The binder, a nanobody, covers a mostly helical surface on a bacterial Fido domain-containing protein. Valine, alanine, isoleucine and leucine side chains make up much of this patch, alongside a lysine, an arginine, a serine and a loop glutamine.

Target sequence: MTWDWIQPSVVYAIHDKQLAEHGGAAGIKDRNLIESALARPQQRATYGNPPPDAADLAAAYAFGIVRNHGFNDGNKRIAWILARLFLALNKCTLQFDQSEAYTTMMSLSAGNLGEQEFAEWLRQRIV

Starting nanobody: DVQLVESGGGLVQPGGSLRLSCAASGFTPSIISVGWFRQAPGKEREFIGAIILEIDVAYYEVSEKGRFTISRDNSKNTLYLQMNSLRPEDTAVYYCAADRKLRRTSEWDYWGQGTLVTVSS

Predicted structure:
Amino acid sequence: MTWDWIQPSVVYAIHDKQLAEHGGAAGIKDRNLIESALARPQQRATYGNPPPDAADLAAAYAFGIVRNHGFNDGNKRIAWILARLFLALNKCTLQFDQSEAYTTMMSLSAGNLGEQEFAEWLRQRIV
Amino acid sequence: DVQLVESGGGLVQPGGSLRLSCAASGFTPSIISVGWFRQAPGKEREFIGAIILEIDVAYYEVSEKGRFTISRDNSKNTLYLQMNSLRPEDTAVYYCAADRKLRRTSEWDYWGQGTLVTVSS
């Protein structure tokens, strides 16, 4: 399975736009943490058993960004955007309720929802 | 059919500004990004930047950071390239393009005819 990956430059552009629209602390706390988070889905695709699906990989993006906290601000918003973008790049249409997505991302960020649980939540909403 | 029509090119003095437009039509849901390339005489096509349609986020080639801004009018299916502090080396044919992926290479799926920008004293 060949996947269309999100390039790091796109992730940084998303962060810049989120700061311009929503405010918050500028800049990057730790670039290595961001790069590690972005490598996570590709590692899952290479080594995962069973092989991951689109929901698994989208969740890996979101989980890595949220848990690594590589940006000074906006990690939850960026994580959610990356999950949506990855699914769109790989021809998956996601339907979701905005308030439910917010609550789910809060739970993921707080550690109350695991990566695999988030993948299942996404999978159930791919139409 | 997907159509991209550029306009707004012309002659401008160094230090000047110019805004290019790209009228887009016929997009399918599979189109992910729309953006700008340029090709100076005797050079390869060069990626400038693009907007990811799903999230309305612009991203740019690093070398053009700060001088060029990409935006769009959501109601008019029009993409813009605002170019500031123009230099003679910005002289090129500027192309609007659309792609089903997030590529930085010139292997994009759909192309306009181009509009010439000349920066000269």

Every structure and every effect on binding described here is computed, not measured. Residues are numbered sequentially along each chain, without an antibody numbering scheme. All mutations are in the binder, and each mutant is built from and compared with the reference, meaning the best design so far.

## Positions 57 and 59

Q: True or false: changing valine 57 to serine and tyrosine 59 to lysine is predicted to cost some binding.

A: True, predicted binding is lost. In the binder's CDR2 loop, Val57 rests against target Ala13, Ile14 and Lys17, and Tyr59 against target Val10. The mutant cannot be placed reliably on the target. Polar replacements probably suit this largely nonpolar surface poorly, though neither mutation can be blamed alone.

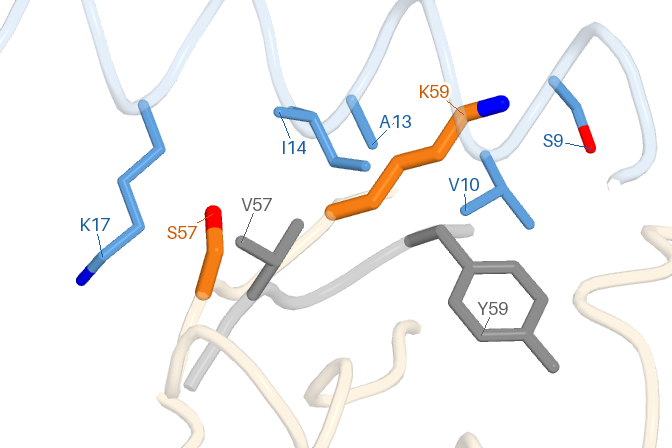
Valine 57 to serine and tyrosine 59 to lysine, with old side chains gray, new ones orange, and target residues including Val10, Ala13, Ile14 and Lys17 blue. Here and below, any dashes link polar atoms that lie close in one sampled model; the text goes by what most predictions agree on, which may be fewer bonds.

## Position 106

Q: Does the serine 106 to proline mutant retain less predicted affinity than the reference?

A: No, it is predicted to retain about the same. Neither residue at this CDR3 position keeps in contact with the target, which may be why the more rigid proline is tolerated. The starting design remains the reference.

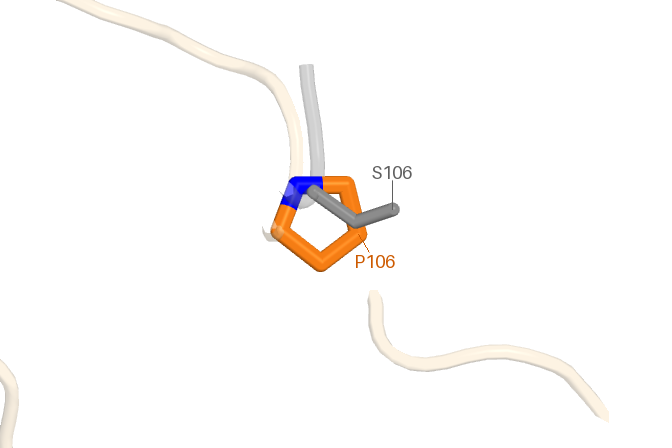
Serine 106 to proline, with no target residue close enough to draw.

## Positions 32 and 59

Q: True or false: with isoleucine 32 to tryptophan and tyrosine 59 to asparagine, modelled binding falls short of the reference.

A: True, the mutant is predicted to bind less well. Binder Ile32, in CDR1, lies against target Ala88 and Leu89, while binder Tyr59 covers target Val10. No dependable arrangement emerges for the mutant. Tryptophan may be too bulky, asparagine may cover the valine poorly, or both.

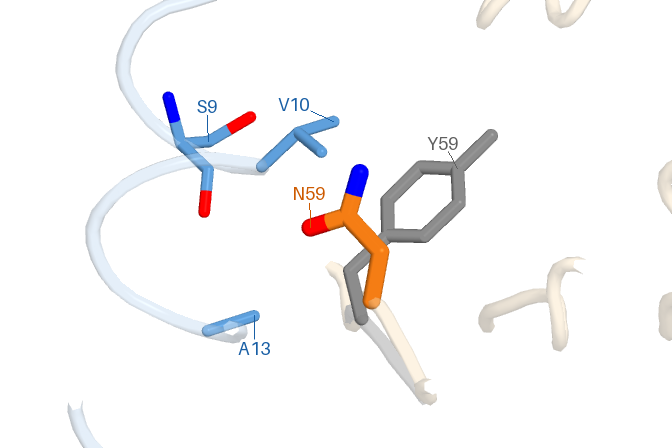
Tyrosine 59 to asparagine, overlaid on the reference's pose near target Ser9, Val10 and Ala13.

## Positions 101 and 104

Q: Would lysine 101 to arginine plus arginine 104 to serine leave predicted binding any different?

A: No, the prediction is essentially unchanged, and the reference stays. In CDR3, Lys101 forms a salt bridge with target Asp4, and Arg104 hydrogen-bonds to target Gln7 and Ser9. Neither replacement holds a lasting contact, suggesting that these polar links add little net benefit.

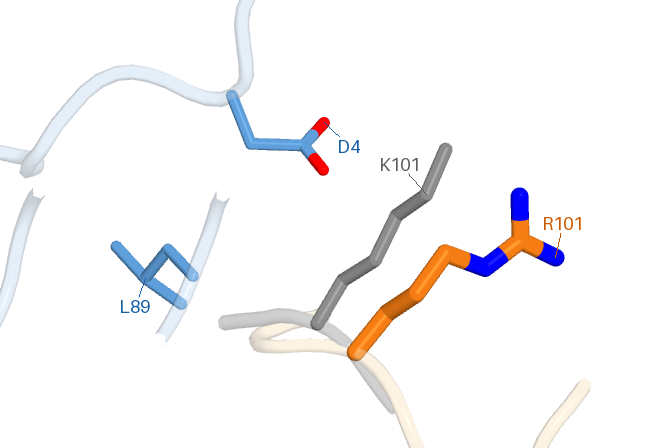
Lysine 101 to arginine beside target Asp4 and Leu89.

## Positions 59 and 102

Q: I'm deciding whether to order the mutant with tyrosine 59 to phenylalanine and leucine 102 to aspartate. Is it expected to bind better or worse?

A: Worse; predicted binding drops. Binder Tyr59 and Leu102 both meet target Val10, and the leucine, in CDR3, also reaches target Leu89. The mutant's placement is uncertain. Putting a carboxylate against hydrophobic residues is the likelier problem, but that mutation is not tested alone.

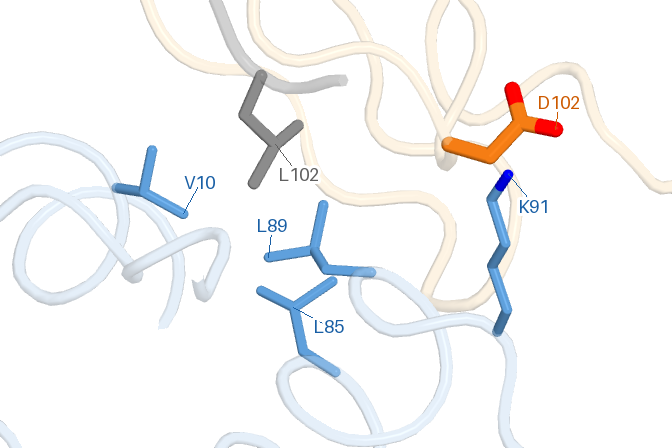
Leucine 102 to aspartate, overlaid on the reference's pose near target Val10, Leu85, Leu89 and Lys91.

## Position 101

Q: True or false: lysine 101 to asparagine would cost the binder some of its computed binding.

A: False; predicted binding is retained. The salt bridge to target Asp4 becomes a hydrogen bond, so a positive charge seems unnecessary here. The mutation is not carried forward.

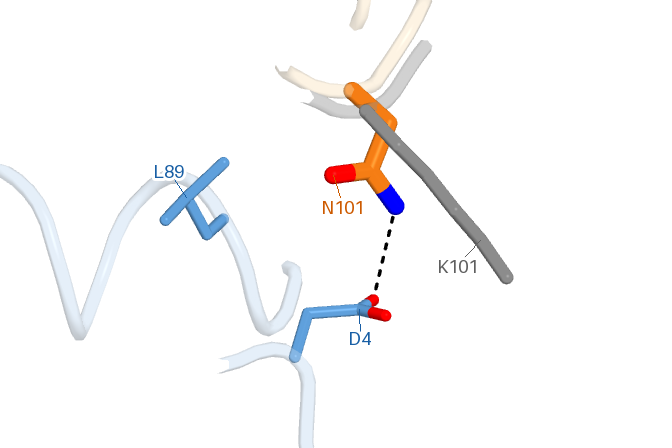
Lysine 101 to asparagine beside target Asp4 and Leu89.

## Position 54

Q: Does the glutamate 54 to methionine mutant retain less predicted affinity than the reference?

A: No, it is predicted to hold far more, and it becomes the reference. Glu54, in CDR2, forms a salt bridge with target Arg84. Methionine instead nestles against target Arg84 and Leu85, while binder Leu102 loses contact with target Val10. A flexible nonpolar chain probably suits the leucine and the arginine's hydrocarbon stem, and it avoids the cost of stripping water from a charge.

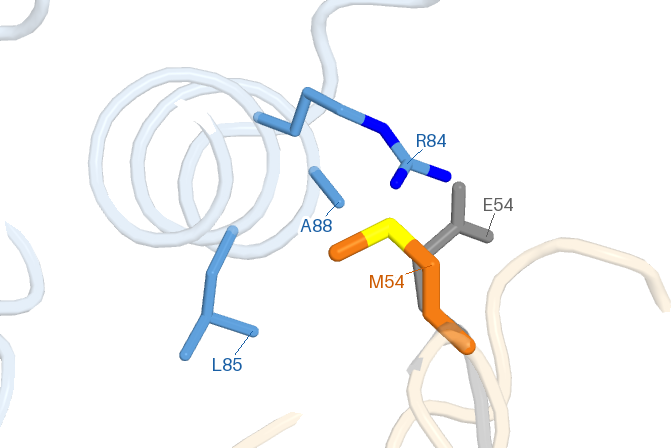
Glutamate 54 to methionine beside target Arg84, Leu85 and Ala88.

## Position 57

Q: True or false: with valine 57 to isoleucine, the binder is no longer expected to bind as well as the reference.

A: True, it is predicted to bind less well, so valine stays. Both side chains sit against target Ala13, Ile14 and Lys17, and the contacts do not explain the loss. There may simply be little room for another carbon.

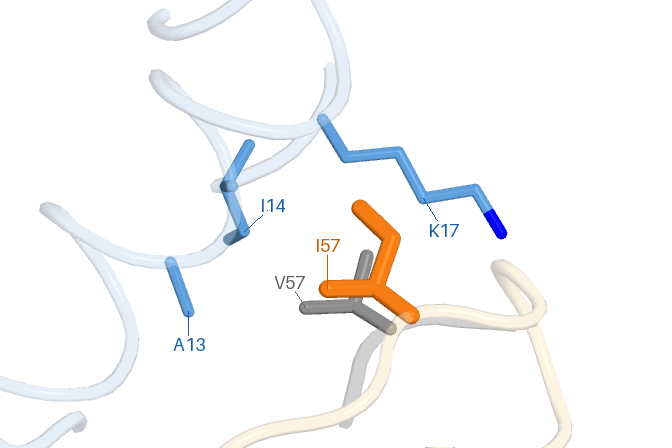
Valine 57 to isoleucine beside target Ala13, Ile14 and Lys17.

## Position 52

Q: Would isoleucine 52 to methionine make any difference to modelled binding?

A: Yes, the mutant is predicted to bind far more weakly. Ile52, in CDR2, presses against target Leu85, whereas methionine meets target Val10. Hydrogen bonds to target Gln7 from binder Arg104 and the Leu102 backbone also disappear. The branched isoleucine may help seat both loops, and it is kept.

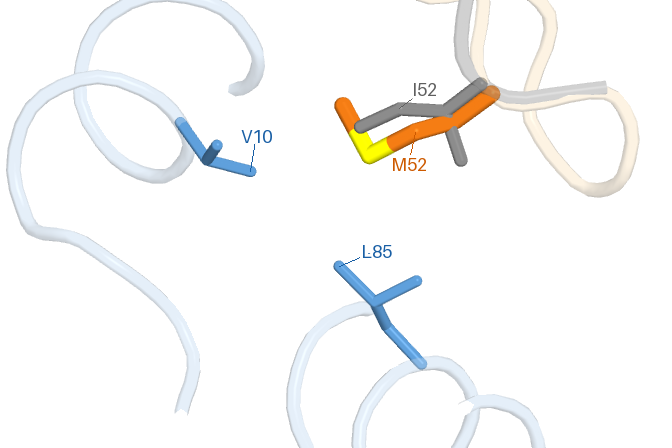
Isoleucine 52 to methionine beside target Val10 and Leu85.

## Position 108

Q: I'm considering ordering the tryptophan 108 to histidine mutant. Is its predicted binding better or worse?

A: Better; predicted binding improves, and this mutant becomes the reference. Neither side chain at this CDR3 position engages the target consistently, and binder Ile32 loses its contact with target Leu89. The contacts do not account for the gain, though an indirect effect on loop shape is possible.

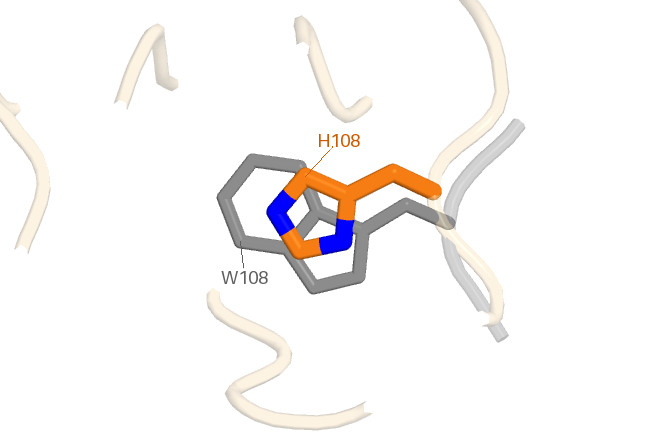
Tryptophan 108 to histidine, with no target residue near enough to show.

## Positions 101 and 106

Q: True or false: lysine 101 to arginine with serine 106 to proline would cost some predicted binding.

A: False; computed binding holds about level, and the reference is unchanged. Arginine preserves the positive charge and the salt bridge to target Asp4, while position 106 still has no stable partner on the target. Binder Ile52 gains contact with target Val10, without evident benefit.

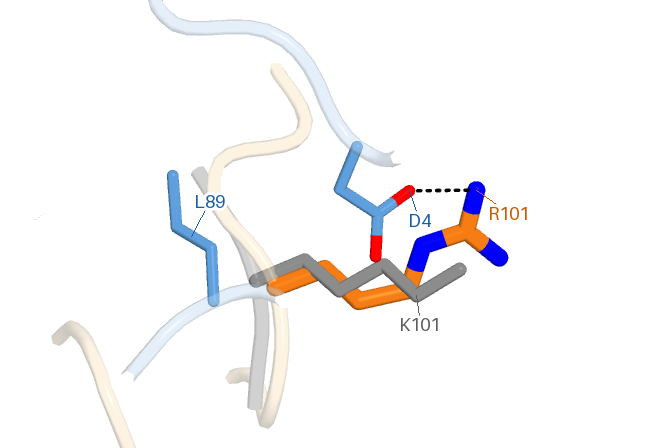
Lysine 101 to arginine near target Asp4 and Leu89.

## Positions 101 and 104 again

Q: Does the mutant with lysine 101 to glutamate and arginine 104 to glutamine retain less modelled affinity?

A: Yes, it is predicted to retain far less. Binder Glu101 puts a negative charge near target Asp4, replacing a salt bridge. Binder Gln104 lacks arginine's hydrogen bonds to target Gln7 and Ser9, and the binder's Leu102 backbone also lets go of Gln7. Since an earlier mutant tolerates losing the contacts at 101 and 104, repulsion is a plausible cause, though it is not isolated.

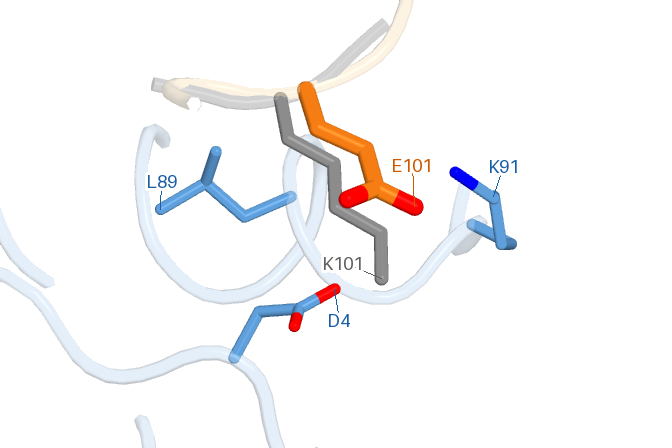
Lysine 101 to glutamate beside target Asp4, Leu89 and Lys91.

## Position 54 again

Q: True or false: with methionine 54 to glutamine, predicted binding no longer matches the reference.

A: True, predicted binding is far weaker, so methionine stays. It fits against target Arg84 and Leu85, whereas glutamine only grazes target Arg84 and Ala88. The two are similar in length, so this result and the glutamate comparison both suggest that nonpolar character matters here.

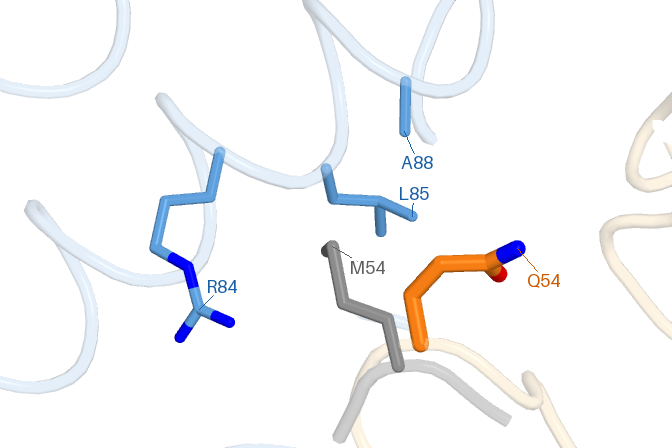
Methionine 54 to glutamine beside target Arg84, Leu85 and Ala88.

## Position 32

Q: Would isoleucine 32 to valine leave computed binding any different?

A: Yes, the mutant is expected to bind more weakly and is set aside. Isoleucine leans on target Ala88, while valine merely brushes target Leu89. The backbone hydrogen bond from binder Leu102 to target Gln7 is also lost. Valine, one carbon smaller, probably fills this space less well.

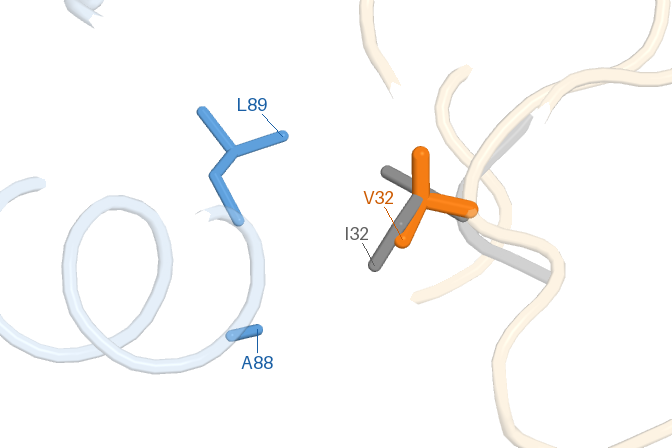
Isoleucine 32 to valine beside target Ala88 and Leu89.

## Positions 101 and 106 again

Q: I might order the mutant with lysine 101 to glycine and serine 106 to proline. Is it expected to bind better or worse?

A: Better; predicted binding improves, and both mutations join the reference. Glycine gives up the salt bridge to target Asp4 and scarcely reaches target Leu89, while proline makes no persistent contact, so the contacts leave the gain unexplained. The same proline paired with arginine at 101 is neutral. That points to glycine, alone or together with proline, perhaps letting CDR3 adopt a more favorable shape.

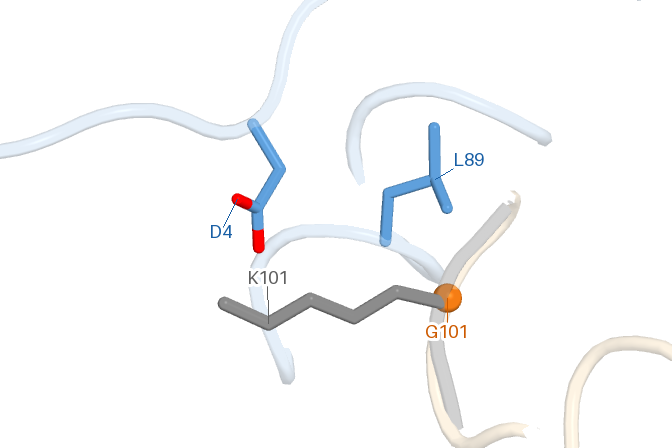
Lysine 101 to glycine beside target Asp4 and Leu89.

## Position 59

Q: True or false: tyrosine 59 to phenylalanine is predicted to cost some binding.

A: False; predicted binding is retained, and the reference keeps tyrosine. Both rings lie against target Val10, so the hydroxyl appears dispensable. This strengthens the suspicion that aspartate at binder position 102 causes the loss when paired with this mutation.

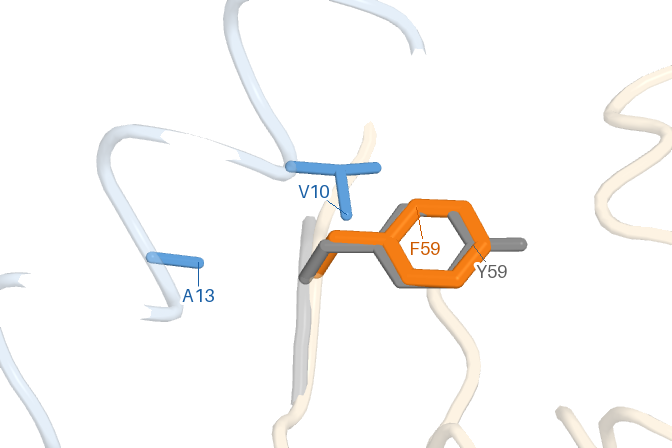
Tyrosine 59 to phenylalanine beside target Val10 and Ala13.

## Position 104

Q: Does the arginine 104 to isoleucine mutant retain less predicted affinity than the reference?

A: No, its predicted affinity is about the same, and arginine stays. Hydrogen bonds to target Gln7 and Ser9 give way to a glancing contact with Gln7, while binder Ile52 picks up target Val10. Those hydrogen bonds again seem expendable.

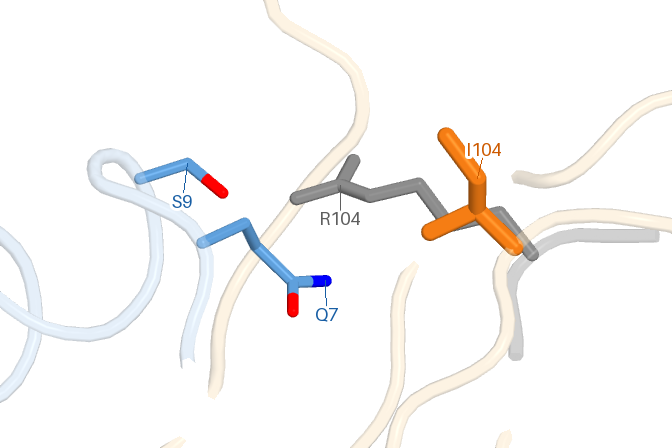
Arginine 104 to isoleucine beside target Gln7 and Ser9.

## The resulting design

The best design carries glutamate 54 to methionine, lysine 101 to glycine, serine 106 to proline and tryptophan 108 to histidine. It is predicted to bind far better than the starting nanobody, with a confidently modelled interface.

Final sequence: DVQLVESGGGLVQPGGSLRLSCAASGFTPSIISVGWFRQAPGKEREFIGAIILMIDVAYYEVSEKGRFTISRDNSKNTLYLQMNSLRPEDTAVYYCAADRGLRRTPEHDYWGQGTLVTVSS

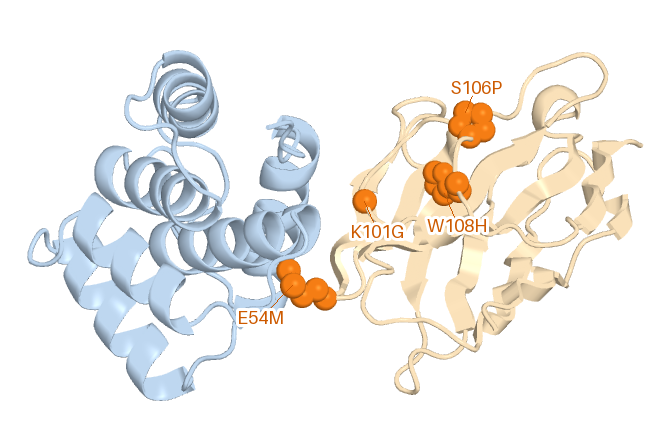
The whole final complex, with the target pale blue, the binder pale orange and side chains that differ from the start as orange spheres.

## What this target wants

The predictions favor closely fitted nonpolar side chains, chiefly from CDR2. The clearest preferences are methionine at binder position 54, against target Arg84 and Leu85, and isoleucine at 52, against target Leu85. They also favor valine at 57, isoleucine at 32 and, apparently, an aromatic ring at 59 and leucine at 102. Binder Ile55 contacts target Ile14 and Ile81, and binder Asp56 pairs with target Lys17, but neither position is varied.

In CDR3, the side-chain links to target Asp4, Gln7 and Ser9 appear optional. The predictions instead favor histidine at 108 and glycine at 101 with proline at 106, although these make little or no contact.

They disfavor glutamate or glutamine at 54, and even conservative swaps such as methionine at 52, isoleucine at 57 or valine at 32. On the less certain evidence of double mutants, they also argue against polar replacements at 57 and 59, tryptophan at 32, and negative charge at 101 or 102.